The target is the Retrovirus-related Pol polyprotein from transposon TNT 1-94, from Endopterygota.

Target sequence: MTSNYLANIPKLKGRENYEEWCFAVQNVLVLENMASAITQRLAASSTETQNSDDAKAKAKLVLTIDPSLYVYIKYAATTYDLWEKLKNLFDDTGYTRKIGLLRKLINIRLENCDSMTQYVTQIVETSQRLQGTGFKISDEWIGALMLAGLPEKYGPMLMAIEHSGIEISAECRCHKNEADGHV

Starting minibinder: NEEEDEEDGLSEEDKEDLEDLAKVIFSELKEAAKDEDIDEAKIELVLAFLNFAIKFAKVLEKEMPDSKDVKELLERFIRLQNFSKERKKRQQ

Here is the predicted structure of the unmutated complex.
């Protein structure tokens, strides 16, 4: 009775599901006693059995990958090489992904959007994605992002918003309004 | 009759555009705040946007003191803020 646990894994489509795919694949490889295939390189003196087991593991992983990605992985000789190639392509949960999302976020401008709805949606969605990387976005940054993407003609009015926030922060005065959000 | 050109101030068209932006901000934040799968981190982000939105609407109210739409919009932001604060409490 042969079970293919990997058949139940959603196919890797790219960066958007790489972390989920990695978690699922790692657990399945543990269940199949193949976890070493992605943690250790095959030795130059590897046996035919070790080479065959690796080829089987590699074939199984390829079946969990969307065909659009085959061009990037077709030259990987071993399962370890395949894993490292995908990691180099998509493992972007650290510094690089944070920077990419930050650059996207600060460059969203109303004049480059098809509608006000698209403008607001892109800011909110990109902010959520950035927060998902562990980056904390402060209230001050949210205000700055919303203002920076607007046409310059609105600047004088919107500076009143910034001065209010800056003045409050500098004075640490928060008693002018009710403590709760009562309407 | 030529009025003195002041370098400041927003045209009535600009004020209407900013009011429309505020309405869009409300619509998007309402959708985000009422997401069934929202977690505490997303609620905190929505609250951060609402803090800005309320300040923005207050500035609009100053610029358009007779606008009933702006006054109603400010009240809607505050109600959404209260709704989101209550959801945050339930998730803690």
């Amino acid at each position: 009775m042969t079970s293919n646990y990997l058949a139940n894994i959603p196919k890797l489509k790219g960066r958007e599901n790489y972390e989920e795919w990695c978690f699922a694949v790692q657990n399945v490889l543990v269940l199949e006693n193949m976890a070493s295939a992605i943690t250790q390189r095959l030795a130059a003196s590897s046996t035919e059995t070790q080479n065959s087991d690796d080829a089987k593991a590699k074939a199984k992983l390829v079946l969990t990958i969307d065909p659009s990605l085959y061009v990037y992985i077709k030259y990987a000789a071993t399962t370890y090489d395949l894993w490292e190639k995908l990691k180099n392509l998509f493992d972007d949960t650290g510094y690089t992904r944070k920077i990419g999302l930050l650059r996207k976020l600060i460059n969203i401008r109303l004049e480059n959007c098809d509608s006000m709805t698209q403008y607001v949606t892109q800011i909110v969605e990109t902010s959520q994605r950035l927060q998902g990387t562990g980056f904390k976005i402060s209230d001050e940054w949210i205000g700055a992002l919303m203002l920076a993407g607007l046409p310059e003609k609105y600047g004088p009015m919107l500076m009143a918003i910034e001065h209010s926030g800056i003045e409050i922060s500098a004075e640490c005065r928060c008693h002018k309004n009710e403590a709760d959000g009562h309407v | 009759n030529e009025e003195e050109d002041e370098e400041d101030g927003l045209s009535e068209e600009d004020k209407e555009d900013l009011e429309d932006l505020a309405k869009v901000i409300f619509s998007e934040l309402k959708e985000a705040a009422k997401d069934e799968d929202i977690d505490e981190a997303k609620i905190e982000l929505v609250l951060a946007f609402l803090n800005f939105a309320i300040k923005f609407a207050k500035v609009l109210e100053k610029e358009m003191p007779d606008s009933k739409d702006v006054k109603e919009l400010l009240e809607r932001f505050i109600r959404l803020q209260n709704f989101s604060k209550e959801r945050k409490k339930r998730q803690q």

All structures here are computer models, and every effect on binding is predicted from them rather than measured.

Q: The first mutant carries L10F and A32Q. Binder L10, in a loop, rests on target Y154 and M157, while A32, in helix 1, grazes target Q128. Does predicted binding drop relative to the reference, the best design so far (here, the start)?

A: Yes, steeply, and no reliable complex emerges. Phenylalanine may be too bulky for the leucine's place, but either substitution could be responsible.

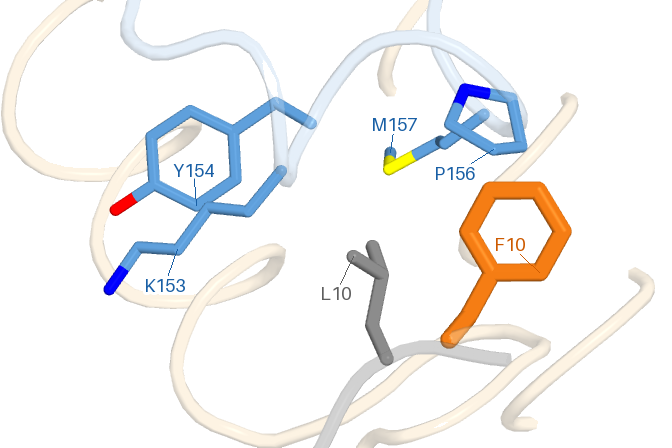
L10F near target Y154 and M157, with the old side chain gray, the new one orange and target residues blue. The close-ups each come from a single predicted structure, whose polar contacts are dashed; the text goes by what most predictions agree on, which may be fewer bonds.

Q: Binder D20, in helix 1, lies against target M116, and E63, in helix 2, against target M157. In what direction, if any, would D20N with E63G move predicted binding?

A: Far downward, with the binder's position left uncertain. Both substitutions remove a negative charge, and glycine may also loosen helix 2.

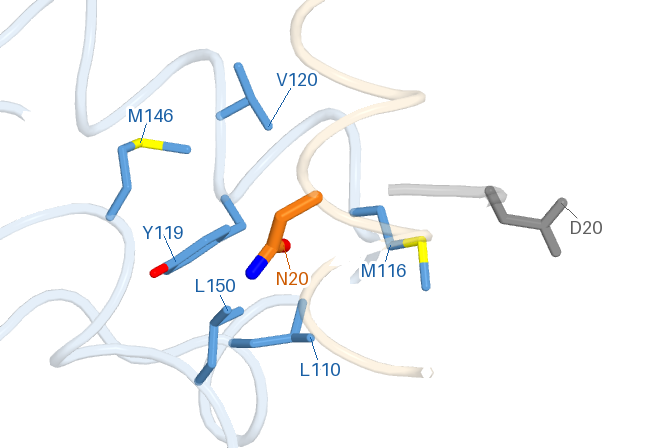
D20N with target M116, Y119 and V120.

Q: Binder F52, in helix 2, sits on target G143, M146, L147 and I161, while N82, in helix 3, has no lasting contact. Do F52K and N82H weaken or strengthen predicted binding?

A: They weaken it greatly, and the model cannot place the binder with confidence. F52K is the likelier cause, since a charge is costly to bury in a nonpolar patch.

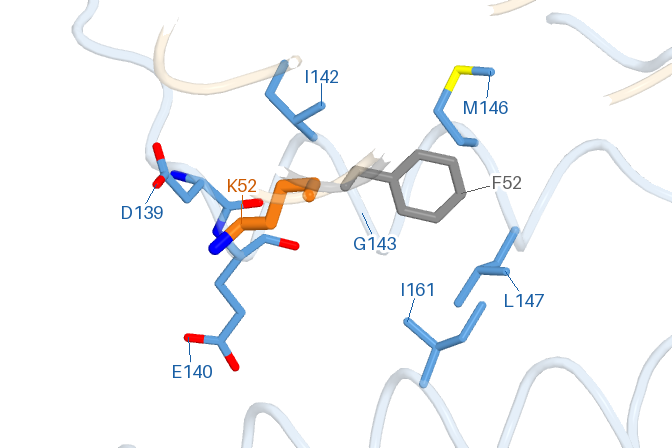
F52K with target G143, M146, L147 and I161.

Q: In binder helix 2, A41 makes a backbone hydrogen bond with target Q131, and L45 lies along target S127, Q128 and Q131. Binder E75 has no regular partner. After A41P, L45V and E75A, does predicted binding go down?

A: Yes, by a wide margin, leaving no trustworthy pose. Proline restricts the backbone, and valine is shorter and less suited to helices than leucine, so either might unsettle this end of helix 2.

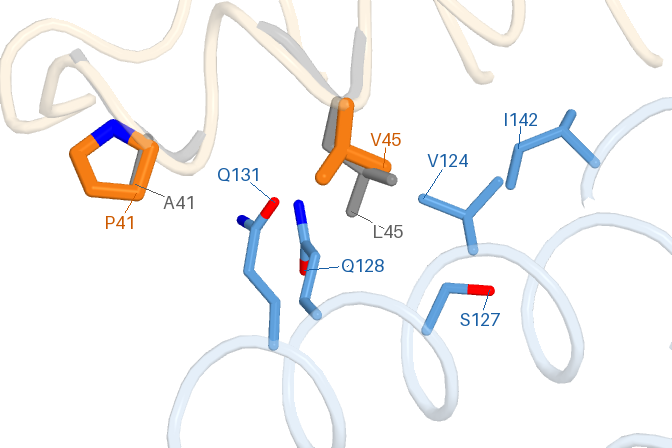
L45V and A41P with target S127, Q128 and Q131.

Q: In binder helix 1, L18 meets target Y154 and M157, and L29 brushes target V124. In helix 2, A48 touches target D139. Which way, if any, would L18F, L29F and A48L shift predicted binding?

A: Sharply downward, with no dependable arrangement of the chains. Each substitution adds bulk, so crowding is plausible, though its location is unclear.

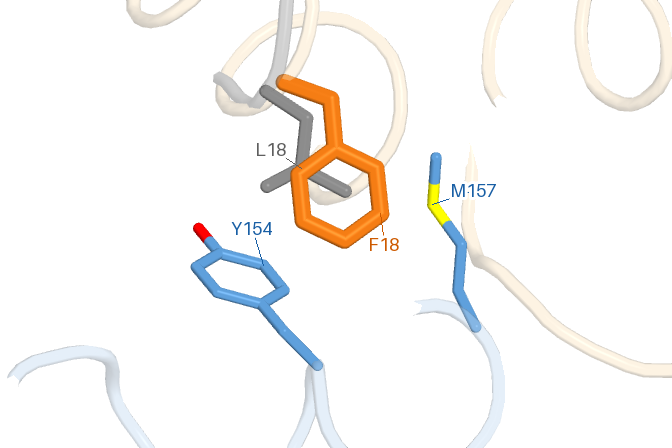
L18F with target Y154 and M157.

Q: Binder E28, in helix 1, contacts target V120 and T121, hydrogen bonding to the threonine. Binder K42, in helix 2, just reaches target Q131. Do E28V and K42D weaken or strengthen predicted binding?

A: They strengthen it greatly, and this mutant becomes the reference. V28 gives up the hydrogen bond and nestles against target V120 and V124, while D42 grazes target Q128. Elsewhere, binder D17 gains packing and a hydrogen bond with target Y154, and binder N51 loses its bond to target D139. The target's valines probably suit a nonpolar neighbor better than a carboxylate, although the charge reversal at 42 may contribute.

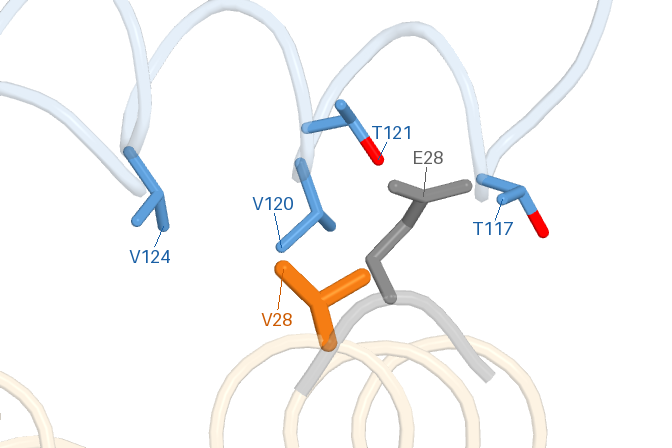
E28V with target V120, T121 and V124.

Q: Binder L45 lies along target S127, Q128 and Q131, while K58, also in helix 2, has no lasting contact. With L45F and K58L, does predicted binding fall?

A: Yes, a long way. F45 keeps the leucine's partners and adds target V124, I137 and I142, and L58 skims target E167. However, binder D17 leaves target Y154, and binder F49 leaves target I123. The larger ring may gain its contacts at the expense of the surrounding fit.

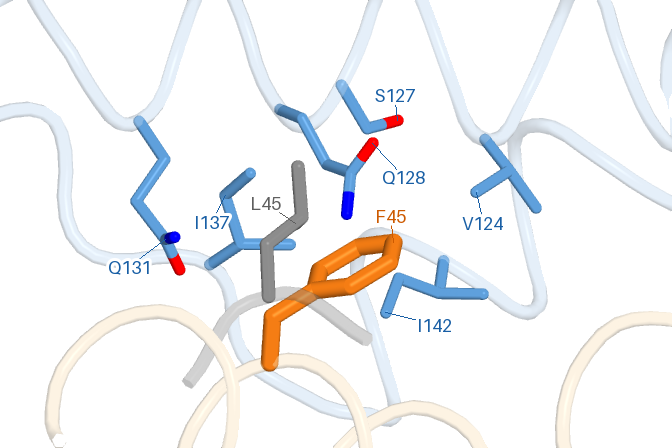
L45F with target V124, S127, Q128, Q131, I137 and I142.

Q: In binder helix 1, D17 touches and hydrogen bonds to target Y154, and L21 rests on target M116 and L150. Binder K58 has no regular partner. In what direction, if any, would D17I, L21I and K58Q move predicted binding?

A: Steeply downward, and the model finds no convincing pose. Isoleucine cannot make the aspartate's hydrogen bond, and its branching near the backbone may fit poorly at 21.

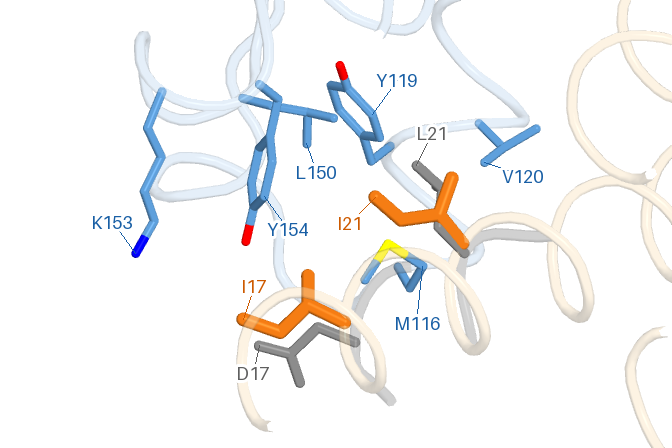
L21I and D17I with target M116, L150 and Y154.

Q: Binder D8, in the loop before helix 1, grazes target P156, and F56, in helix 2, covers target M157 and I161. Do D8L and F56L weaken or strengthen predicted binding?

A: They weaken it considerably. L8 settles onto target P156, M157 and A160, but L56 retains only target I161, and binder D17 stops packing against target Y154. Leucine at 56 probably leaves space that the ring filled.

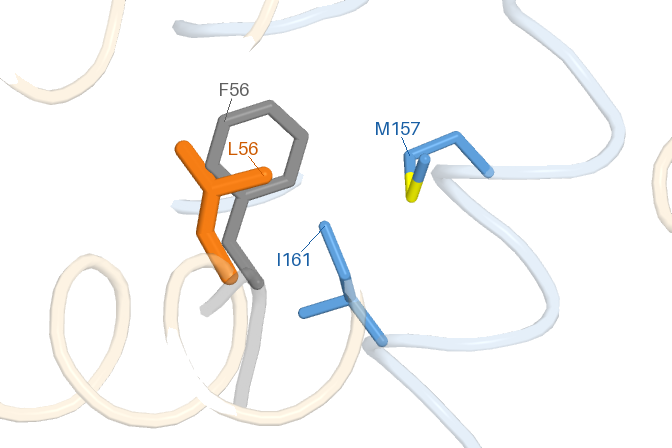
F56L with target M157 and I161.

Q: Binder A41 bonds through the backbone with target Q131, F52 sits on target G143, M146, L147 and I161, and I78, in helix 3, makes no steady contact. After A41K, F52Y and I78L, does predicted binding decline?

A: Yes, severely, and the binder has no reliable placement. Like lysine earlier, tyrosine brings a polar group to the greasy patch under position 52. That may explain both losses, though neither substitution is tested alone.

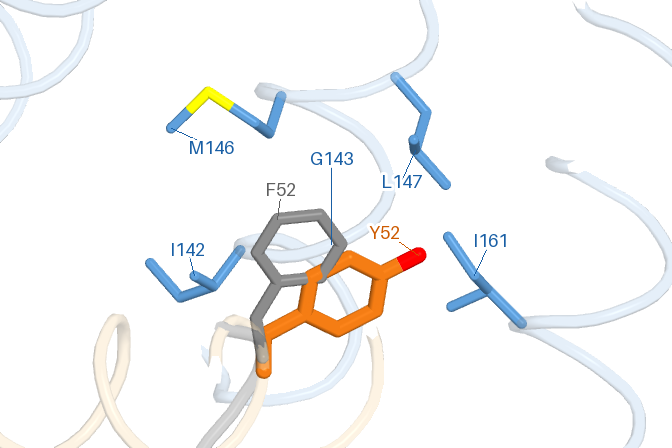
F52Y with target G143, M146, L147 and I161.

Q: Binder A41 has its backbone bond with target Q131, and K55, in helix 2, touches target G165. Which way, if any, would A41S and K55G move predicted binding?

A: Neither way; it stays about level, and the reference stands. S41 keeps the backbone bond, while G55 has no steady contact. Binder E63 takes up contact with target M157 as binder F56 loses it. The lysine seems dispensable, and a small residue appears sufficient at 41.

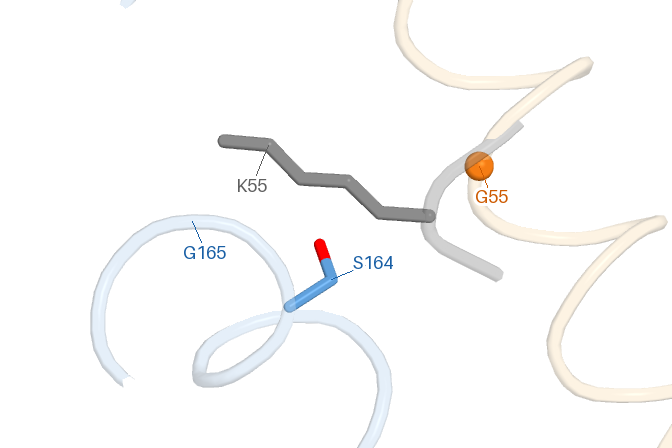
K55G with target S164 and G165.

Q: In binder helix 2, D42 brushes target Q128, K58 has no lasting contact, and L60 leans on target M157. Do D42E, K58E and L60M weaken or strengthen predicted binding?

A: They weaken it greatly. M60 still meets target M157, and neither glutamate finds a steady partner. The binder shifts, with its L10 leaving target M157 and its D17 leaving target Y154. The contacts do not show which substitution is responsible. Every mutant that replaces K58 fares badly, but each has other changes too.

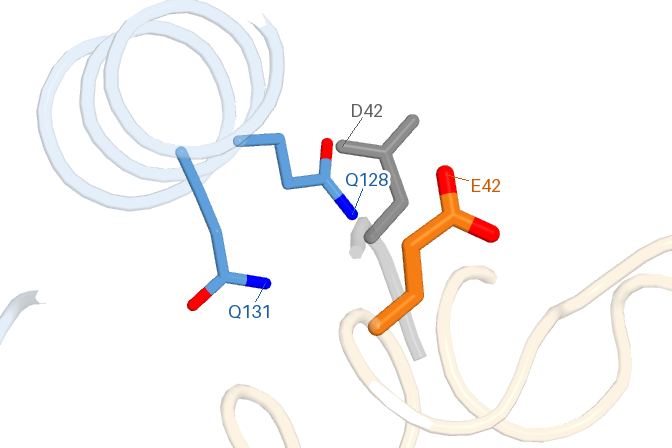
D42E with target Q128 and Q131.

Q: Binder D8 grazes target P156, D20 lies against target M116, and A48 only just reaches target D139 and I142. After D8F, D20E and A48S, does predicted binding go down?

A: No, it holds roughly steady, and the reference is kept. F8 spreads over target P156, M157 and A160, E20 stays on target M116, and S48 touches target I142 and hydrogen bonds to target D139. Binder D17 loses its hold on target Y154, perhaps offsetting those gains. Leucine at 8 reaches the same patch, which suggests that the loss with D8L and F56L comes from position 56.

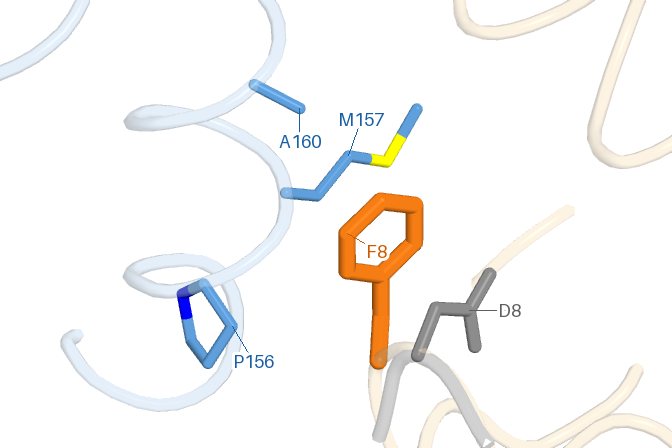
D8F with target P156, M157 and A160.

Q: Binder L10 rests on target Y154, P156 and M157, and L45 on target S127, Q128 and Q131. Binder F49, in helix 2, spans target I123, V124, S127, I142 and M146. In what direction, if any, would L10E, L45Q and F49M move predicted binding?

A: Far downward. Q45 keeps the leucine's partners, but E10 has no steady contact, and M49 holds only target V124 and I142. Binder E63 again replaces F56 against target M157. Lost nonpolar packing at 10 and 49 is the likely cost.

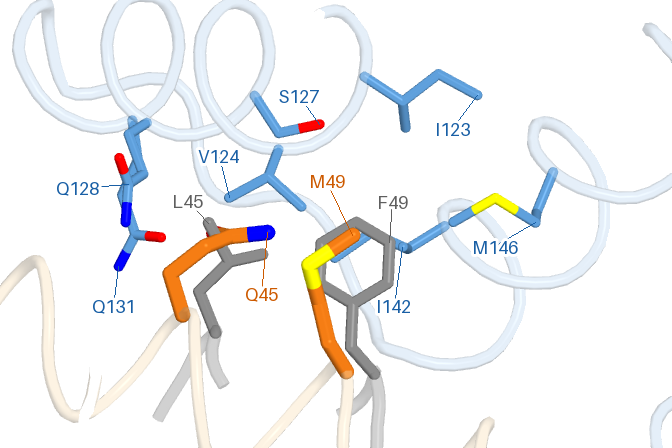
L45Q and F49M with target I123, V124, S127, Q128, Q131, I142 and M146.

Q: In binder helix 1, D20 touches target M116, and V24 meets target M116, T117 and V120. Binder A48 grazes target D139 and I142. Do D20E, V24A and A48K weaken or strengthen predicted binding?

A: They strengthen it, and this mutant becomes the reference. E20 stays on target M116, and A24 keeps target M116 and T117. K48 lies against target D139 and I142 and hydrogen bonds to the backbone of target I137. Binder L21 gains target Y119, and V28 gains target T121, while D17 loses packing against target Y154 but keeps its hydrogen bond. Lysine's reach and positive charge may suit the acidic neighborhood, and alanine may let helix 1 settle closer. D20E also appears in a level mutant, making it the least likely source of the gain.

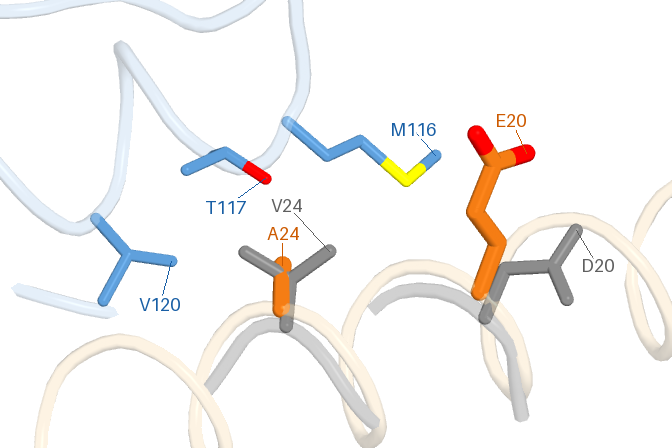
V24A and D20E with target M116, T117 and V120.

The best design overall carries D20E, V24A, E28V, K42D and A48K, and is predicted to bind far better than the start.

Final sequence: NEEEDEEDGLSEEDKEDLEELAKAIFSVLKEAAKDEDIDEADIELVLKFLNFAIKFAKVLEKEMPDSKDVKELLERFIRLQNFSKERKKRQQ

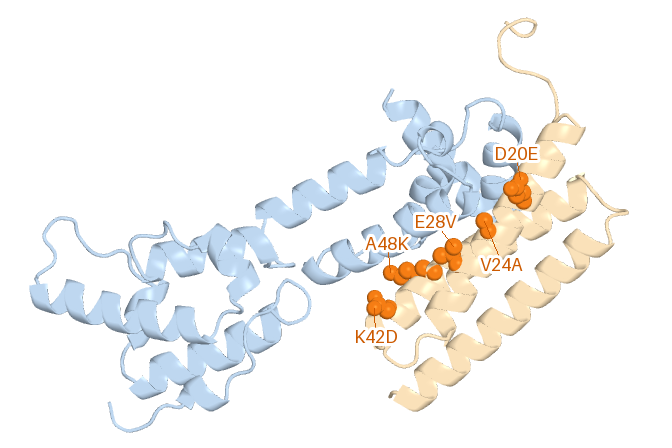
The final complex, with the target pale blue, the binder pale orange and side chains that differ from the start as orange spheres.

Because the substitutions come in groups, the lessons for single positions are inferences. The predictions favor a nonpolar center on binder helix 2: phenylalanines at 49, 52 and 56 covering target I123, V124, I142, M146, L147, M157 and I161, with leucine at 45 beside target Q128 and Q131. They also favor leucines at binder 10 and 18 against target Y154 and M157, leucine at 21 against target M116 and L150, and isoleucine at 25 against target V120 and M146. Nearby, alanine at 24 and valine at 28 suit the target helix bearing T117, V120 and V124.

At the rim, the favored design has binder D14 in a salt bridge with target K153, D17 hydrogen bonded to target Y154, and K48 reaching the backbone of target I137, along with a small residue at 41 and aspartate at 42. The predictions argue against polar groups at 52, smaller side chains at 49 or 56, and added rings at 10, 18 or 45. Extra contacts, as at 8 and 45, do not by themselves improve predicted binding.